Side-chain swaps in a minibinder against an FCB-group RNA-binding protein

Target sequence: MRNSERKPEPEQINKILSKIVSSKALKKGIINVRIEDLWKKVMGENVGKYTQKVEYKNSTLYVYLSSSVLRSELSYGTDKIISLLNSEIGENTISKIIFT

Starting binder, 93 residues: MYSIIEIIKEMKEELLKEIEKKAEKLGLTEEEKEEVEALVGARIILIFGDPGDDPPEVFEEIYKEVLKYAHKLINRIKKKKKKKKKKKEKKKH

Predicted structure:
Amino acid sequence: MRNSERKPEPEQINKILSKIVSSKALKKGIINVRIEDLWKKVMGENVGKYTQKVEYKNSTLYVYLSSSVLRSELSYGTDKIISLLNSEIGENTISKIIFT
Amino acid sequence: MYSIIEIIKEMKEELLKEIEKKAEKLGLTEEEKEEVEALVGARIILIFGDPGDDPPEVFEEIYKEVLKYAHKLINRIKKKKKKKKKKKEKKKH
Repeated sequence: MRNSERKPEPEQINKILSKIVSSKALKKGIINVRIEDLWKKVMGENVGKYTQKVEYKNSTLYVYLSSSVLRSELSYGTDKIISLLNSEIGENTISKIIFT
Repeated sequence: MYSIIEIIKEMKEELLKEIEKKAEKLGLTEEEKEEVEALVGARIILIFGDPGDDPPEVFEEIYKEVLKYAHKLINRIKKKKKKKKKKKEKKKH
């Protein structure tokens, strides 16, 4: 009887979970849940106070701001903000930001 | 070793302390102070938006430039308050 019951290694379970999280559909759902927290972490509390809502859809980040002056200022540097956010995510997830 | 996000946070904290001191001294409202702080924070991020854009030895120049920007914003608010106060005094009579 060579029934040695070896429990799966934690690495095998983590590998399966990693693959599930990396799926396109699931990844979009996770990013949507976490995207507002990411925005506030990167941009800081002071910009966060003027941030009404943050949404992610189709590689585009929609940021709703309550200050028209801040909206204008940030709109000038969207490429830099995209780079900073993607660096924090660890991959090129965001391709466009729309301030509304 | 600091990430670019950590460097941005540290510079922002130092600048915000200086802005708060000046805003209190000049009698800015909390709302006026908060907007200045948000605009300064945004400007810092736009300067540092691409990792590796600026070496650390230019930190002092960036600090001075952003502080100058903050003072311009505060001075604009101060000028608006001065004009508004003059109108209010005329209306009283």

The site is largely helical, with nonpolar target residues such as M43, L70, L74 and L84 bordered by polar N46, K49, Y50, E73 and K80. The binder meets it with helices 1 and 2. All structures and binding outcomes here are computed, not measured. Each candidate is made from the incumbent, the best design so far, and compared with it.

(1) I5→L has the predicted binding advantage over the starting design. In helix 1, isoleucine lies against target L84 and E88, whereas leucine keeps E88 and trades L84 for V42. Moving the branch farther from the backbone may suit this nonpolar patch. The swap is kept.

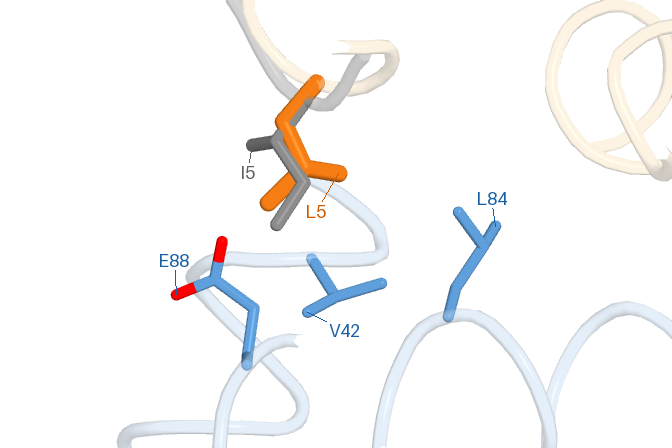
I5→L beside target V42, L84 and E88, with the old side chain gray, the new one orange and target residues blue. Dashes in these pictures mark polar contacts in a single prediction; some don't hold up in repeat predictions, and the text doesn't count them.

(2) K12→R/R43→L/P51→M yields a binder predicted to grip less firmly than the incumbent. R12 gains a hydrogen bond to the backbone of target V42, but leucine at 43, in helix 2, cannot keep the salt bridge to target E73. Loop residue M51 finds no lasting partner. The lost charge pair is a plausible cause, though not isolated, and the set is dropped.

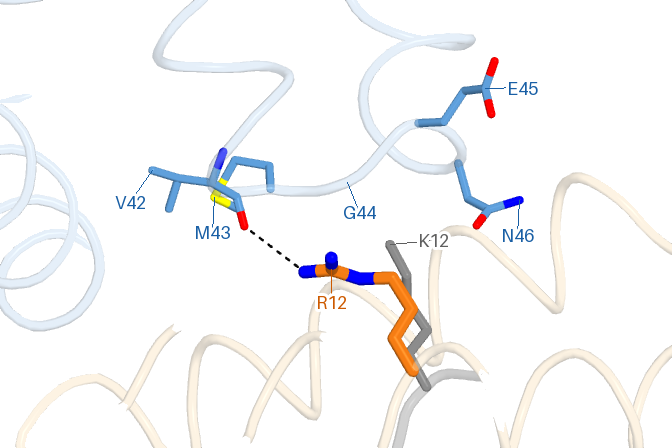
K12→R near target V42, M43, G44 and N46.

(3) With L39→V, binding should weaken. Valine in helix 2 meets the same target residues as leucine: V69, L70 and E73. Elsewhere, new contacts form with target Y50, S67 and E73, while binder I4 and L5 lose theirs. The shorter side chain may shift the binder at the expense of helix 1. L39 stays.

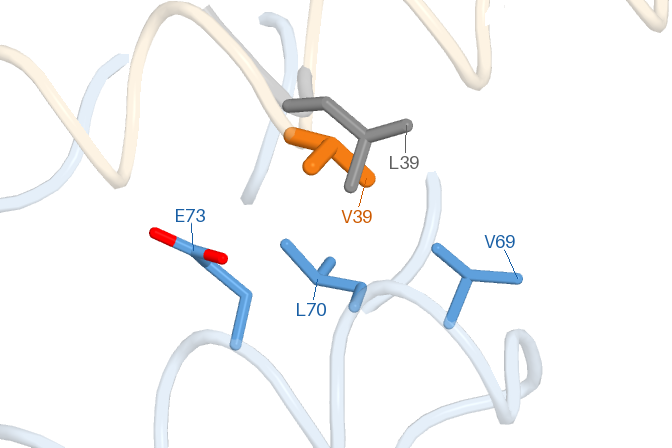
L39→V against target V69, L70 and E73.

(4) I47→R leaves the incumbent with a large predicted advantage. I47, late in helix 2, only grazes target K80, and the candidate cannot be placed reliably on the target. Repulsion between arginine and that lysine is possible, but the contacts do not settle the cause. I47 stays.

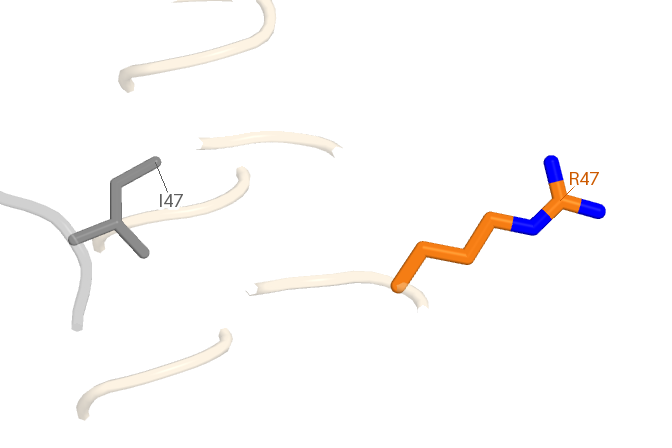
I47→R laid onto the incumbent's pose, with no target residue close enough to draw.

(5) K12→R alone gives a binder expected to grip more firmly. In the incumbent, this helix 1 lysine merely skims target M43 through N46. Arginine hydrogen-bonds to the backbone of V42 and M43 and rests on G44, probably because its broad guanidinium group can serve several carbonyls. The swap is kept, and it points to R43→L or P51→M as the liability in candidate 2.

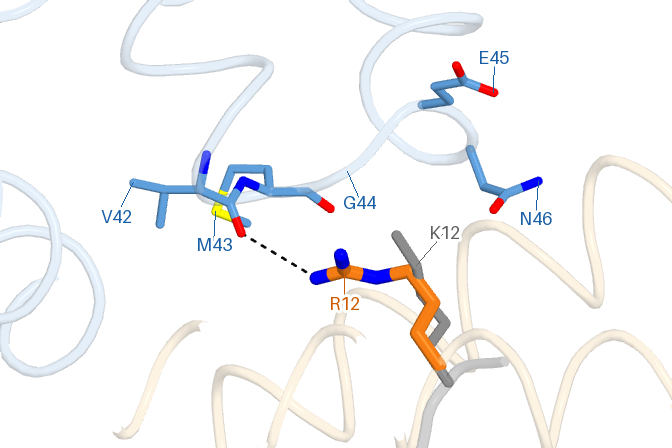
K12→R alongside target V42, M43 and G44.

(6) When I8→V/L39→T/R43→N is applied, binding should weaken sharply. No dependable complex emerges. In the incumbent, I8 touches target L84, L39 covers V69 and L70, and R43 pairs with E73. A small polar residue at 39 and a neutral one at 43 would plausibly undermine neighboring anchors, but the effects cannot be separated. None is kept.

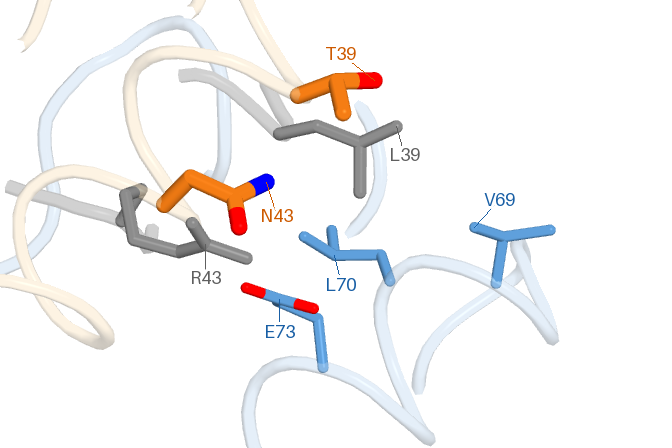
L39→T and R43→N laid onto the incumbent's pose, near target V69, L70 and E73.

(7) I8→V/E34→I/F48→M takes the predicted advantage from the incumbent. In helix 2, position 34 exchanges a salt bridge with target K49 for packing against N46, K49 and Y50. V8 loses target L84, and loop residue 48 loses its backbone hydrogen bond to target K80. Nonpolar cover for the tyrosine ring and lysine stem may outweigh these losses, although no swap is tested alone. All three carry forward.

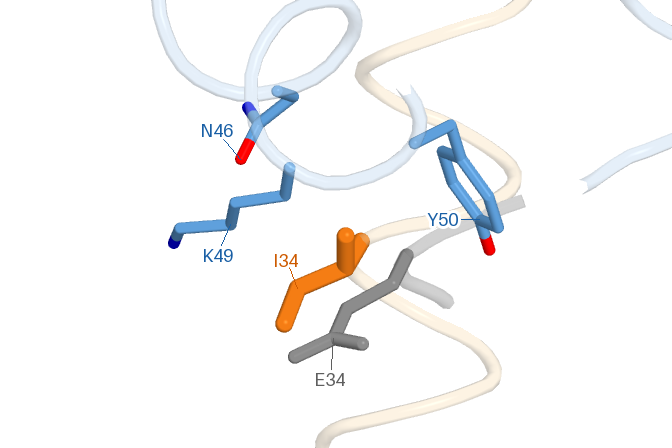
E34→I against target N46, K49 and Y50.

(8) K9→Q/E20→D/I45→V/G49→M produces a binder with a firmer predicted grip. Q9 removes a positive charge in helix 1 close to target K41, which binder L5 now contacts. In helix 2, V45 keeps target M43 but gives up V42 and L84. Loop residue M49 brushes target K80, and position 20 remains off the interface. Relief of charge repulsion is a reasonable but unproven explanation. The whole set is kept.

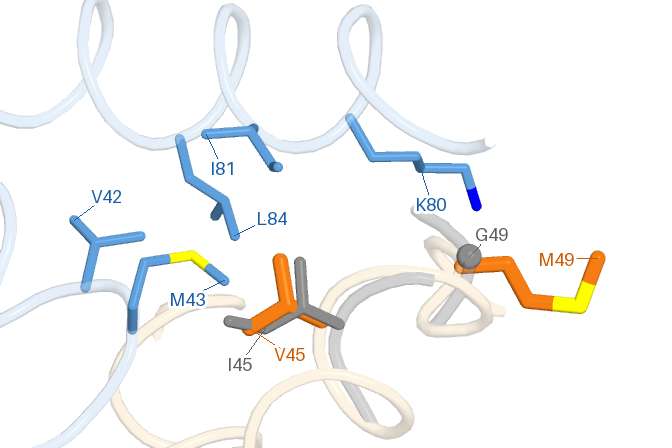
I45→V and G49→M, with target V42, M43, K80, I81 and L84.

(9) With L5→Y/R12→K/A38→I/I47→M, binding is expected to be much weaker. The modelled placement is too uncertain to read contacts from. The set reverses both earlier single-swap gains and enlarges A38, which sits in helix 2 against target N46, V47 and Y50 and may have little spare room. The incumbent stands.

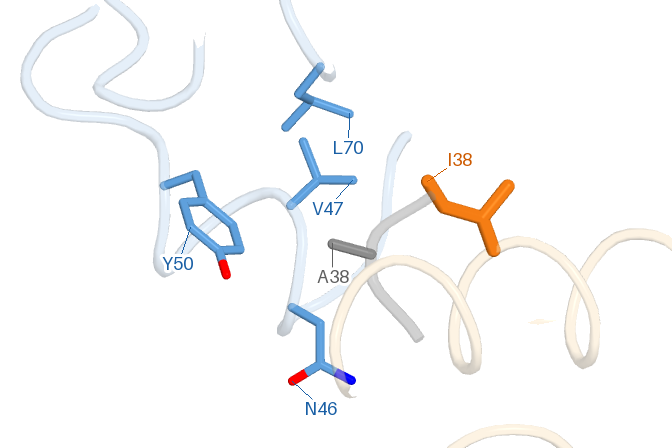
A38→I laid onto the incumbent's pose, among target N46, V47, Y50 and L70.

(10) G41→N concedes the predicted advantage to the incumbent. Glycine in helix 2 lightly touches target M43, while asparagine skirts M43 through V47 without forming a hydrogen bond. Target L74 also passes from binder L46 to A42. An unsatisfied amide in a close approach could account for the loss. G41 stays.

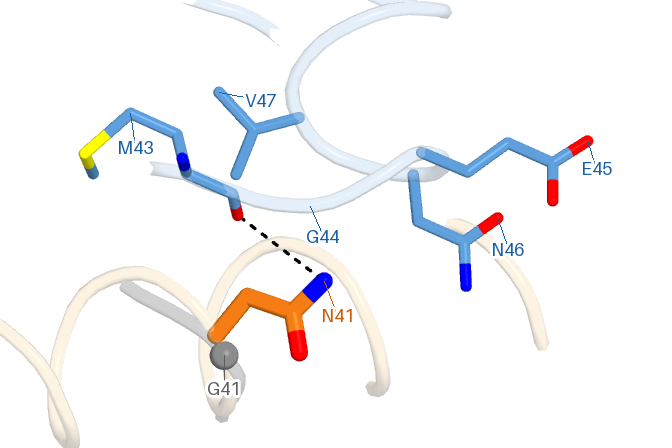
G41→N beside target M43 through V47.

(11) E35→R yields a binder predicted to grip about as firmly as the incumbent. Either side chain makes only glancing contact with target Y50, so charge at this helix 2 position seems to matter little. E35 is retained.

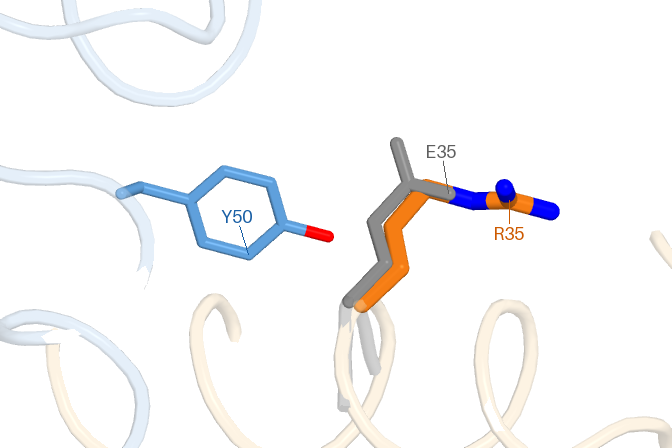
E35→R near target Y50.

(12) When L5→A/I34→V/E35→R/V45→T is applied, binding should fall steeply. The candidate has no trustworthy docked arrangement. Since E35→R is neutral alone, suspicion falls on the other swaps, which trim L5 and I34 at their packing sites and put a hydroxyl where V45 meets target M43. All are discarded.

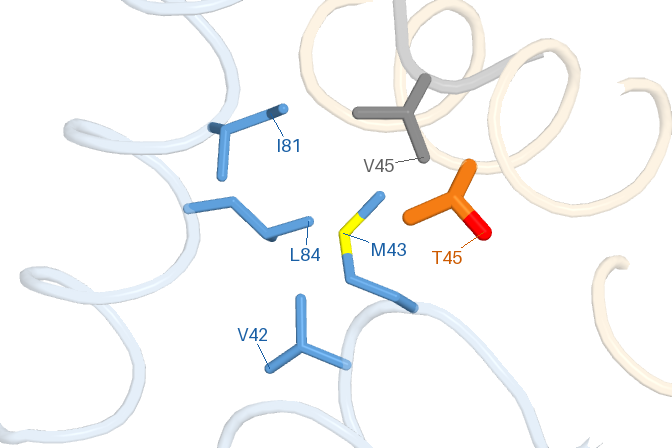
V45→T near target V42, M43, I81 and L84.

(13) E6→R/I34→L/A38→V/L46→H puts the incumbent far ahead in predicted binding. No reliable complex is obtained. E6 has no regular target partner, but the other positions are all in the interface. Histidine brings polarity to where L46, in helix 2, meets target L74, G77 and I81, and valine may crowd position 38. The cause is unresolved, and the set is dropped.

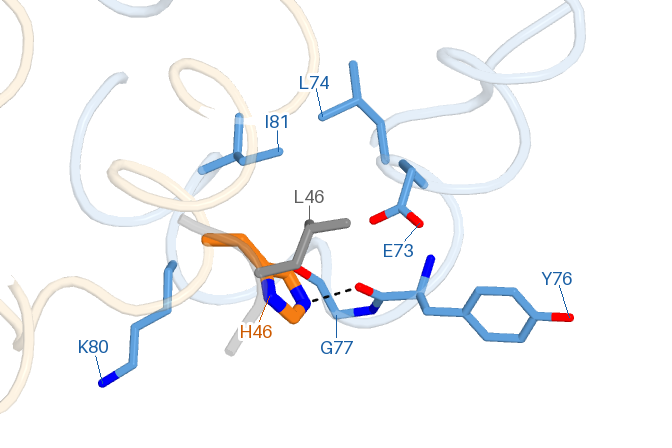
L46→H near target L74, G77, K80 and I81.

(14) I4→V/L5→V/E31→D/L46→F gives a binder expected to grip far less firmly. V4 keeps target L84, V5 trades V42 for L84, and D31 gains a backbone hydrogen bond to target Y50. F46 adds target K80 to leucine's contacts, while binder M48 loses its backbone bond to that lysine. The larger ring may displace the loop, but the contacts do not explain so large a drop. Nothing carries forward.

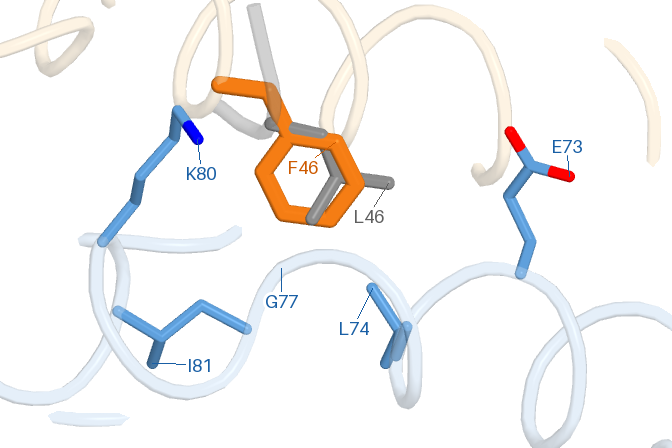
L46→F against target L74, G77, K80 and I81.

(15) With V8→A/A38→I/A42→M, binding should weaken greatly. The binder's position becomes uncertain. V8 only grazes target V42, but both alanines face the target from helix 2, with A42 close to M43, V47, L70 and L74. Larger side chains may hold the helix away. Every candidate enlarging A38 fares badly, though always alongside other swaps. The incumbent remains.

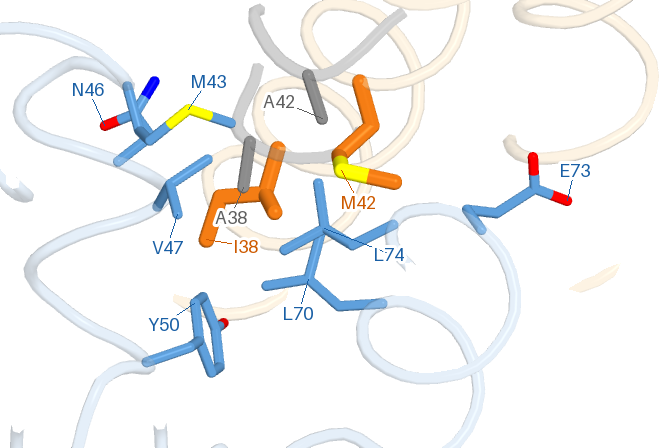
A38→I and A42→M among target M43, N46, V47, Y50, L70 and L74.

(16) V45→D hands the incumbent a wide predicted advantage. Valine rests against target M43, whereas the aspartate candidate finds no convincing placement. Burying a carboxylate in these nonpolar surroundings is probably costly. V45 stays.

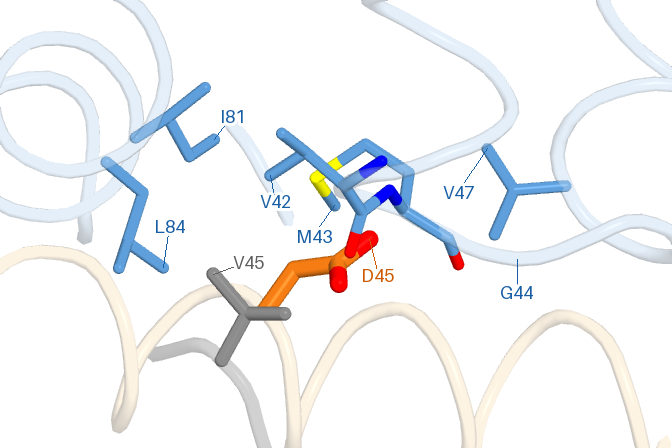
V45→D laid onto the incumbent's pose, near target V42, M43, V47, I81 and L84.

Candidate 8 is the best design overall, with a confidently modelled interface and far better predicted binding than the start. It carries I5→L/I8→V/K9→Q/K12→R/E20→D/E34→I/I45→V/F48→M/G49→M.

Final sequence: MYSILEIVQEMREELLKEIDKKAEKLGLTEEEKIEVEALVGARIVLIMMDPGDDPPEVFEEIYKEVLKYAHKLINRIKKKKKKKKKKKEKKKH

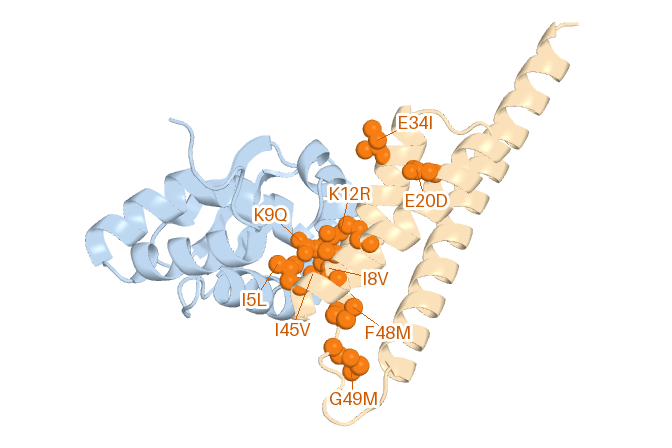
The final complex, with the target pale blue, the binder pale orange and side chains that differ from the start as orange spheres.

For this target, the predictions favor medium-sized aliphatic side chains across the interface. In helix 1, I4 meets target L84, and L5 meets K41, V42 and E88. In helix 2, I34 covers target N46, K49 and Y50, L39 covers V69 and L70, V45 meets M43, and L46 meets L74, G77 and I81. Small residues appear preferable at binder positions 38, 41 and 42, where helix 2 runs close to the target.

The favored polar contacts join binder R12 to the backbone of target V42, binder E37 to target N46, binder R43 to target E73, and the backbone of binder M48 to target K80. Single swaps argue against aspartate at 45, arginine at 47, asparagine at 41 and valine at 39. Combined swaps suggest, less firmly, avoiding loss of the charge at 43, added bulk at 38 or 42, rings at 46, and positive charge at 9 beside target K41.